A helical minibinder against SecB

A tyrosine on one of the target's helices marks this site, with small hydrophobic side chains nearby and lysines and glutamates around them. The target is the protein-export protein SecB from Alphaproteobacteria, and the binder is a 63-residue minibinder. Every structure and binding outcome here is computed, and none is measured.

Target sequence: MAEQAQSTEQQPQHINIHAQYVKDLSFESPSAPDCFVQQLGQPDVQIGVNVTAQRVNETLFEVELKLMATAKAEEKTLFVAELAYGGLISATGVEEENLQALMMVEGPRMLFPFARAIMSDVTRDGGFLPLNLNPIDFVALYKNNLKASKPTDSTTVN

Starting binder sequence: SYEVARALQRLDDLIDELEADGADKADWIEALSLYFRLREAPSEELVERAAALVERVRRRRRQ

The two are predicted to dock like this:
């Protein structure tokens, strides 16, 4: 029996990832080899997060999730890692006026597990304990950037 | 203005409620979108739309 495709239905919102890619990845260990010879204390790691979403064509956005990590111990920089991770994303069932907001929040939510894994791998390959990023609340990240009438730069997540 | 700030706070509260509840995704998206748009380009129209959305969603949830 043939399945009819003529039904009109209320579709739930769907977000689709068409491509994922590393736009830039850098890792620097400026205190090597001394940081591996000395017994340094527990490192203090500072994490930065930035999200952009840009329309590419009539249906596609590029969402970019940038992660930045700097590890320091006893005033020495152990490593600096930066990742710009991109996704080519579309959404159906979402009004045009709502697409930018959706891409700025759901986009990075979908990309984060992959970006997190890359950051863990690169820090491990650099000779350090793998960096295991905690989940990021991208709604809160965006809302925190909207204090007062003046926009701020990217939010640093602690 | 105070009207814009109040509308943003009401939308912020609604977004948090809808996240916690696992409620209708469409309402969540609309609330988030109004929040971003009101932040980027404040207007009386967006303040009114925010109030209407908040009232509509909360009335529906009380039934």
């Amino acid at each position: 029996m043939a399945e009819q495709a003529q039904s009109t239905e209320q579709q739930p919102q769907h977000i689709n990832i068409h491509a994922q890619y590393v736009k830039d990845l850098s890792f620097e260990s400026p205190s090597a080899p001394d940081c591996f010879v000395q017994q340094l204390g527990q490192p203090d790691v500072q994490i930065g997060v930035n999200v952009t979403a840009q329309r590419v064509n009539e249906t596609l956005f590029e969402v970019e999730l940038k992660l930045m990590a700097t590890a320091k111990a006893e005033e020495k920089t152990l490593f600096v890692a930066e990742l710009a991770y991109g996704g080519l994303i579309s959404a159906t069932g979402v009004e045009e006026e709502n697409l930018q907001a959706l891409m700025m929040v759901e986009g990075p939510r979908m990309l984060f597990p992959f970006a997190r894994a890359i950051m863990s791998d690169v820090t491990r390959d650099g000779g350090f304990l793998p960096l295991n990023l905690n989940p990021i609340d991208f709604v809160a990240l965006y809302k925190n950037n909207l204090k007062a009438s003046k926009p701020t730069d990217s939010t640093t997540v602690n | 203005s105070y009207e814009v700030a109040r509308a943003l706070q009401r939308l912020d509260d609604l977004i948090d409620e809808l996240e916690a509840d696992g409620a209708d995704k469409a309402d969540w998206i609309e609330a988030l979108s109004l929040y971003f748009r009101l932040r980027e380009a404040p207007s009386e129209e967006l303040v009114e739309r925010a109030a209407a959305l908040v009232e509509r969603v909360r009335r529906r949830r009380r039934q």

The tyrosine is SecB's Tyr142. The binder lays its second helix across the site, while its first and third helices add salt bridges. Each design is built on and compared with the best so far, called the reference.

We begin with F36Q. The binder's Phe36, in the second helix, rests against the target's Ala101 and Tyr142. The predicted effect is positive. Gln36 leaves Ala101, hydrogen bonds to Tyr142 and packs against both that residue and Leu146. An amide can pair with a tyrosine hydroxyl as a phenyl ring cannot, which probably explains the gain. This design becomes the reference.

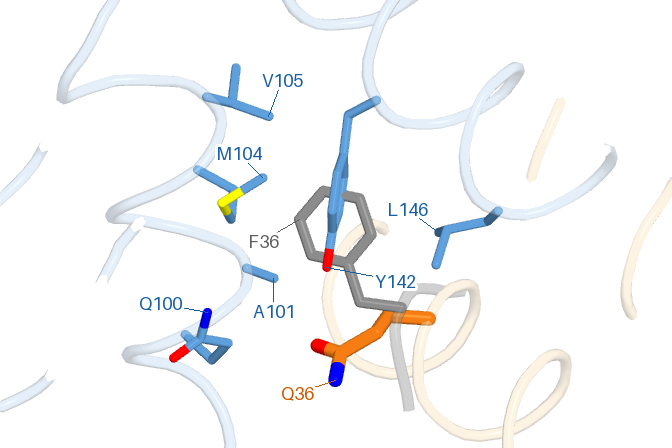
F36Q near the target's Ala101, Tyr142 and Leu146, with the old side chain gray, the new one orange and target residues blue. Here and below, any dashes link polar atoms that lie close in one sampled model; the description keeps to bonds found in a majority of the models.

A turn earlier, L32M replaces a leucine that contacts the target's Ala101, Val105 and Tyr142. The design comes out far behind in the prediction. Met32 keeps Tyr142 and reaches Lys143, but lets go of Ala101 and Val105. An unbranched chain seems to fill this hydrophobic spot poorly.

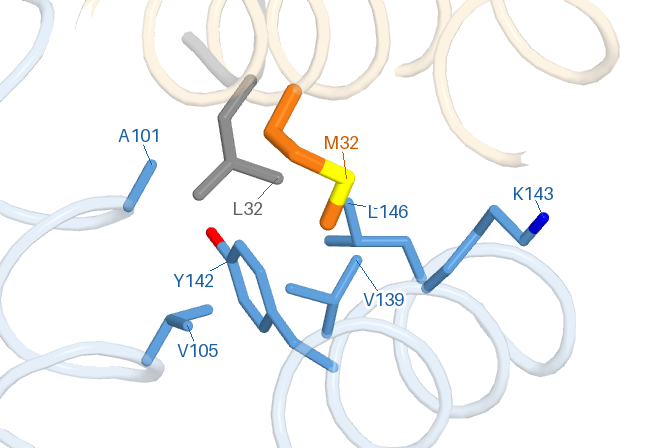
L32M among the target's Ala101, Val105, Tyr142 and Lys143.

L32F puts an aromatic ring in place of the same leucine, between those same target residues. Predicted binding is greatly reduced. No reliable bound arrangement emerges, so we can only infer that the ring is too bulky or rigid.

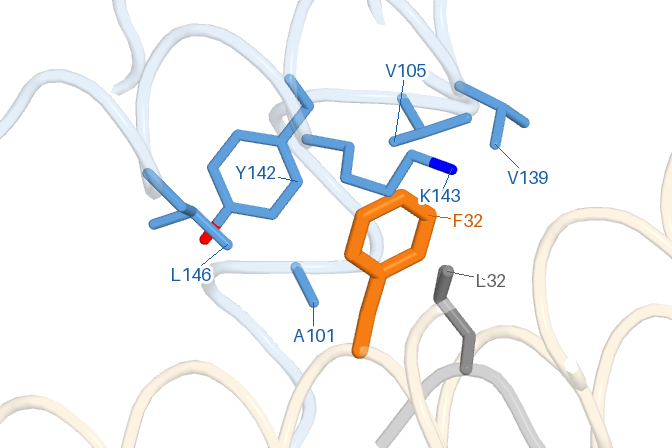
L32F with the target's Ala101, Val105 and Tyr142.

E30R reverses the charge of a second-helix glutamate that only grazes the target's Asn98. The predicted effect is strongly negative. Arg30 is just as peripheral, while the binder's Leu32 loses Val105 and its Tyr35 trades Lys143 for Lys147. The local contacts do not explain so large a drop.

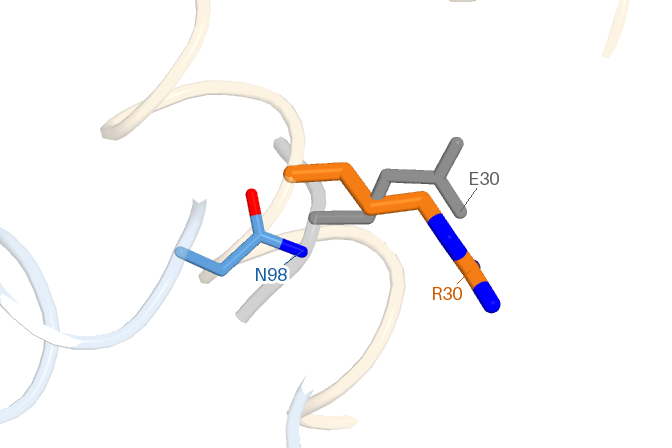
E30R beside the target's Asn98.

A26V enlarges an alanine early in the second helix, at the fringe of the target's Gln13. This is expected to be a weaker binder. Valine gains no real contact, and the binder's Leu32 slips off Ala101 and Val105, for no evident local reason.

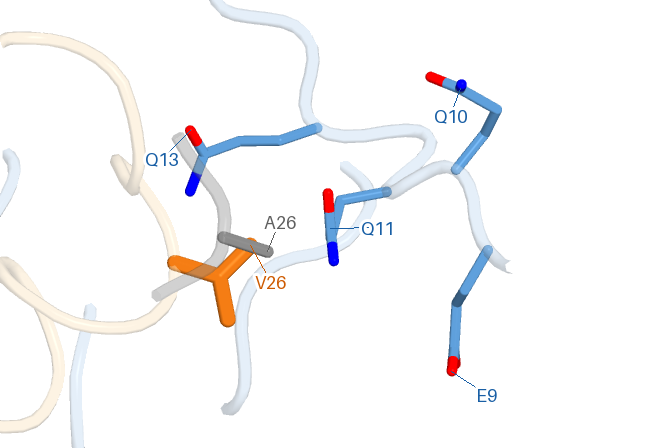
A26V near the target's Gln11 and Gln13.

K25L replaces the binder lysine that forms a salt bridge with the target's Glu106. The change is predicted to destabilize the complex. Leucine packs against Glu106 but cannot answer its charge. The binder's Glu19 also loses its bridge to Arg109 and approaches the like-charged Asp137, so the cost is plausibly electrostatic.

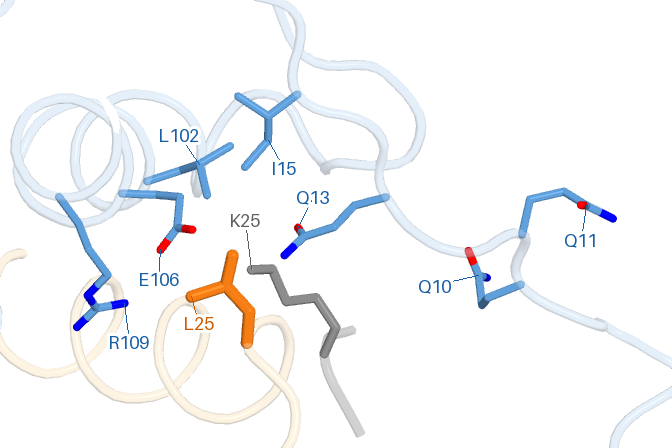
K25L with the target's Leu102, Glu106 and Arg109.

L32A shortens the leucine lying against the target's Ala101, Val105 and Tyr142. The design falls far behind in the prediction, and the model cannot place it with confidence. A methyl group presumably leaves a gap. Taken with methionine and phenylalanine, this suggests that both the size and the shape of leucine matter.

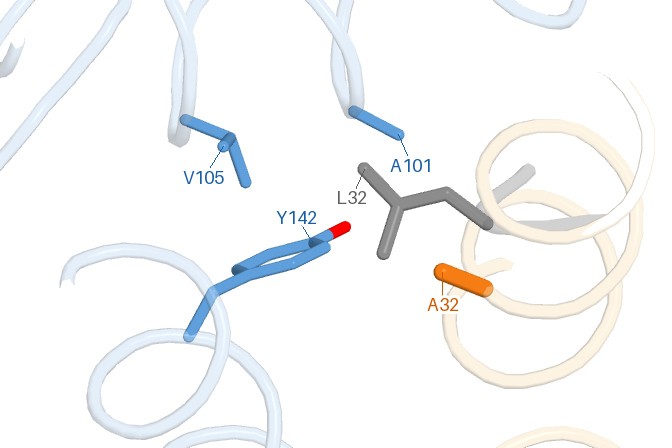
L32A facing the target's Ala101, Val105 and Tyr142.

D27T alters a second-helix aspartate with no lasting target contact. Predicted binding is reduced. Thr27 makes none either, yet the binder's Leu32 loses Ala101 and Val105. Threonine's β-branch may disturb the helix, though the contacts cannot confirm that.

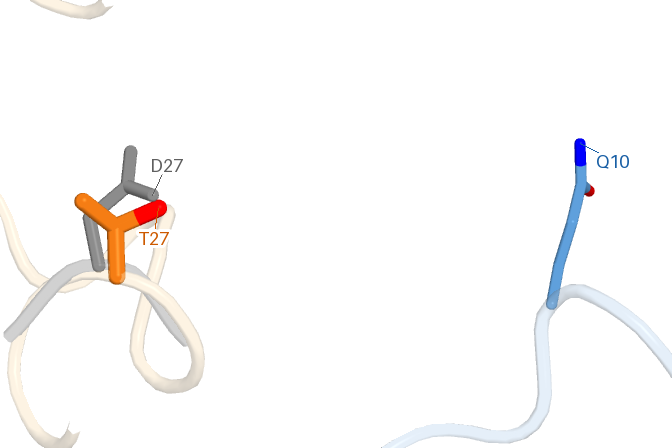
D27T with the target's Gln10.

I29Y replaces a binder isoleucine nestled among the target's Gln13, Val94, Asn98 and Leu102. Predicted binding is essentially unchanged. Tyr29 gives up Asn98 and hydrogen bonds to Glu106, but the binder shifts, and its Trp28 loses Val105 and Glu106. Gains and losses appear to cancel, and the reference keeps isoleucine.

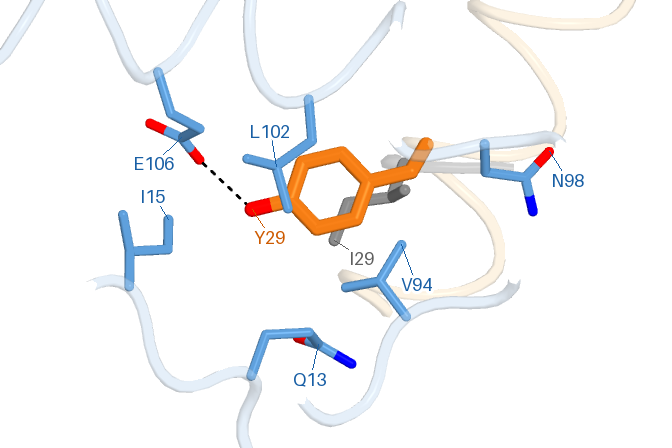
I29Y among the target's Gln13, Val94, Asn98, Leu102 and Glu106.

E40N removes a charge at the end of the second helix, where glutamate only brushes the target's Leu146. The predicted effect is negative. Asn40 is equally marginal, but the binder moves and its Leu32 leaves Ala101. The contacts offer no direct cause.

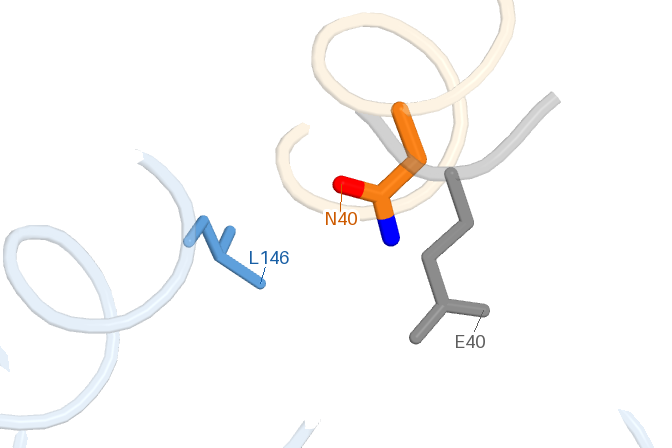
E40N near the target's Leu146.

The next design combines D24S and Q36W. The binder's Asp24 lies in a loop without steady target contact, while Gln36 hydrogen bonds to Tyr142 and packs against it and Leu146. The pair is predicted to destabilize the complex. Ser24 stays unengaged, Trp36 keeps the packing without the hydrogen bond, and Leu32 loses Ala101 and Val105. A preference for an amide over a ring at position 36 would fit, but the two changes cannot be separated.

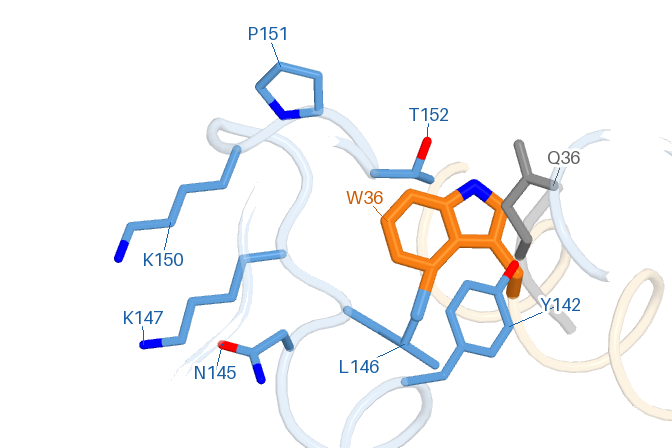
Q36W with the target's Tyr142 and Leu146.

E19M and D24N also come together. The binder's Glu19, in the first helix, bridges to the target's Arg109, and Asp24 is the same free loop residue. The design comes out about level in the prediction and is not kept. Met19 packs on Val139 and Asn24 skims Gln10, so new packing may offset the lost bridge. Notice that the binder's Leu32 again loses Ala101 and Val105, so that loss alone does not decide an outcome.

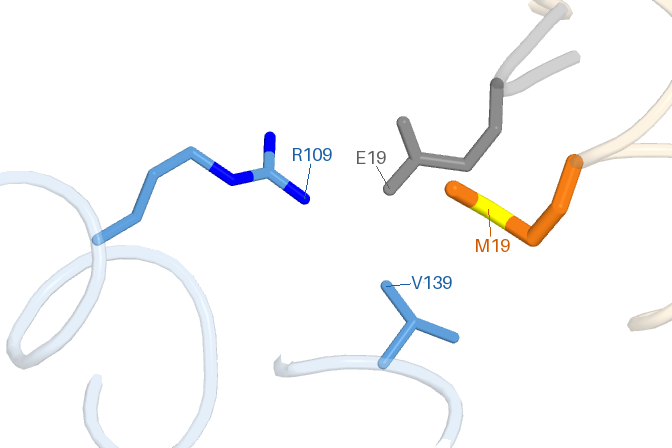
E19M with the target's Arg109 and Val139.

R39F replaces an arginine, late in the second helix, that leans on the target's Leu146 and Lys147. This is expected to be a stronger binder. Phe39 keeps both neighbors, and the binder's Asp12 gains a salt bridge to Lys147. A ring can probably cover leucine and the lysine's hydrocarbon stem without putting positive charge beside positive charge. The change joins F36Q in the reference.

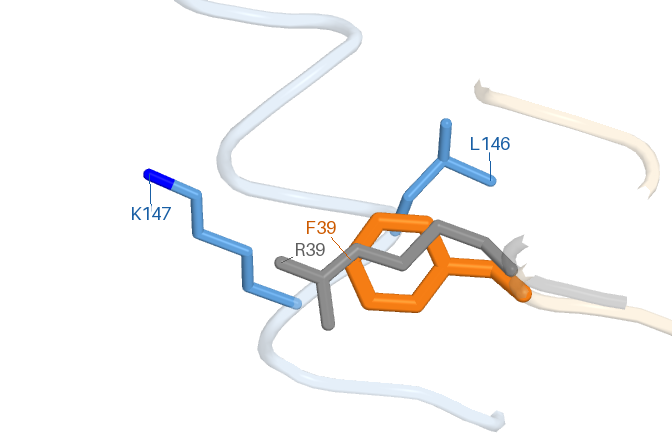
R39F against the target's Leu146 and Lys147.

D12S is paired with A41G. The binder's Asp12, in the first helix, packs on the target's Lys143 and bridges to both Lys143 and Lys147, while the loop residue Ala41 has no stable contact. Predicted binding is improved. Ser12 still packs on Lys143 and hydrogen bonds to it, including through the backbone, and Gly41 lies just within reach of Thr155. The binder's Leu32 gains a backbone hydrogen bond to Tyr142 but leaves Ala101, and Gln36 keeps its hydrogen bond to Tyr142 without the packing. A closer polar fit or a freer loop could be responsible, so neither change gets sole credit. Both enter the reference.

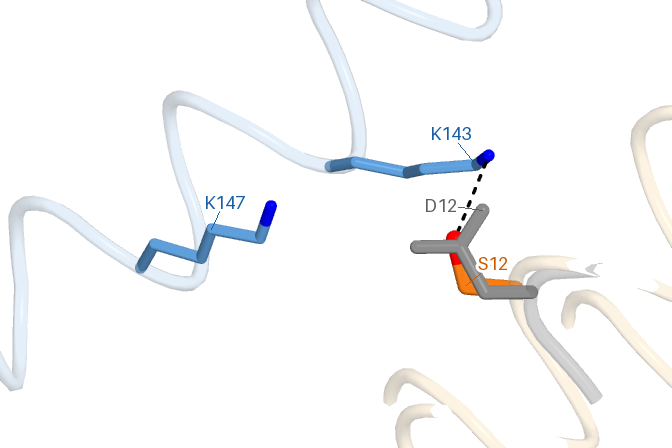
D12S with the target's Lys143 and Lys147.

Y35M replaces the second-helix tyrosine that lies across the target's Lys143 and Leu146. The design is predicted to destabilize the complex severely. Met35 holds only Lys143, while the binder's Leu32 loses its hydrogen bond and Ile29 parts from Gln13 and Val94. The broad ring likely spans both target side chains and steadies the whole helix.

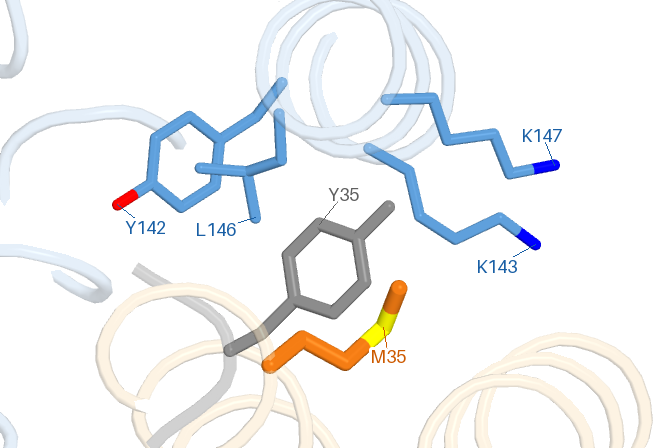
Y35M with the target's Tyr142, Lys143 and Leu146.

D13E lengthens a first-helix aspartate that makes no persistent target contact. The predicted effect is neutral. Glu13 keeps the same charge and also stays clear of SecB, so little difference is understandable. The reference stands.

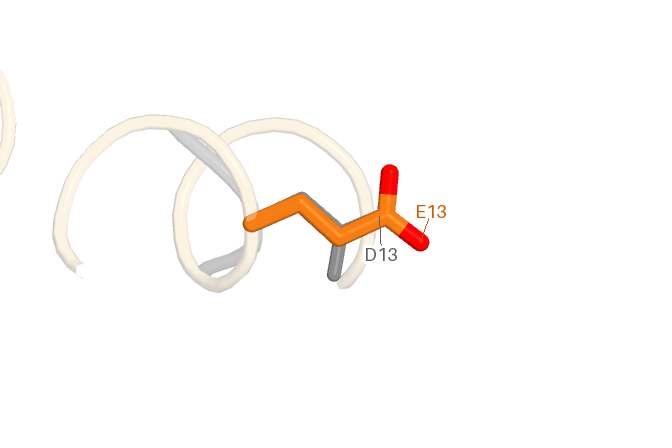
D13E, with no target residue close enough to be drawn.

A26Q changes the binder alanine at the edge of the target's Gln13. Predicted binding stays about the same, and alanine is retained. Gln26 packs on Gln13 and hydrogen bonds to the backbone of Gly93. Such rim contacts may be worth little, since water offers similar partners.

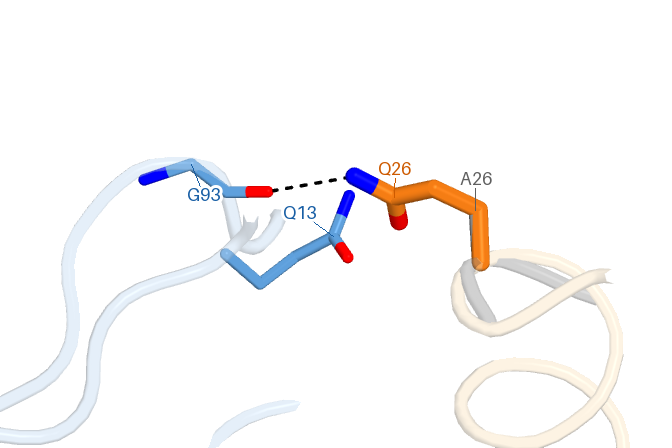
A26Q with the target's Gln13 and Gly93.

E30R is now made on the current reference, where the binder's Glu30 still only grazes Asn98. This time the design comes out roughly even in the prediction and is not adopted. Arg30 forms a salt bridge with the target's Glu95. The same change was very costly earlier, so its effect seems to depend on the rest of the binder.

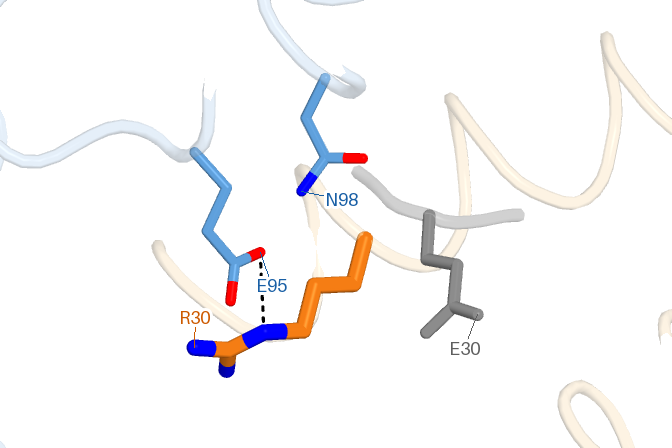
E30R with the target's Glu95 and Asn98.

The best design overall carries D12S, F36Q, R39F and A41G. It comes out far ahead of the start in the prediction, with a confidently modelled interface.

Final binder sequence: SYEVARALQRLSDLIDELEADGADKADWIEALSLYQRLFEGPSEELVERAAALVERVRRRRRQ

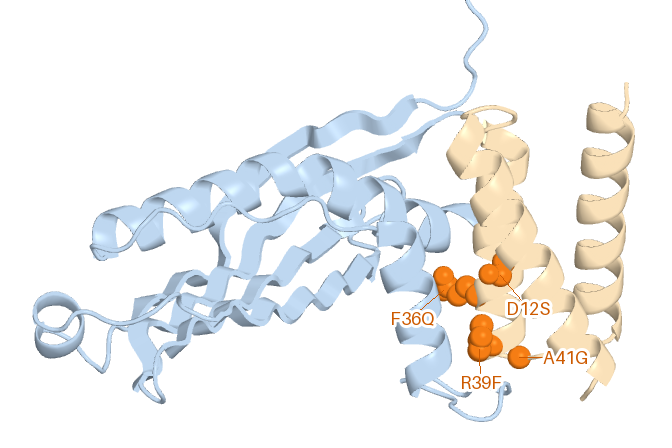
The final complex, with the target pale blue, the binder pale orange and side chains that differ from the start as orange spheres.

What does this target want from a binder? The predictions favor a helix with leucine at position 32, against SecB's Val105 and Tyr142, and tyrosine at 35, across Lys143 and Leu146. They prefer glutamine at 36, hydrogen bonding to Tyr142, and phenylalanine at 39, over Leu146 and Lys147. Position 29 accepts isoleucine or tyrosine. Around this core they favor lysine at 25, opposite Glu106, and serine at 12, beside Lys143, though serine is tested only together with glycine at 41. The binder's Trp28, Ser33 and the salt bridges from Asp16, Arg37 and Arg49 also line the interface but are never varied.

The predictions argue against reshaping Leu32, replacing the ring at 35 with methionine, putting leucine at 25 or returning to an aromatic at 36. They also counsel care at the margins, where valine at 26, threonine at 27 and asparagine at 40 each reduce predicted binding despite having little or no contact with SecB.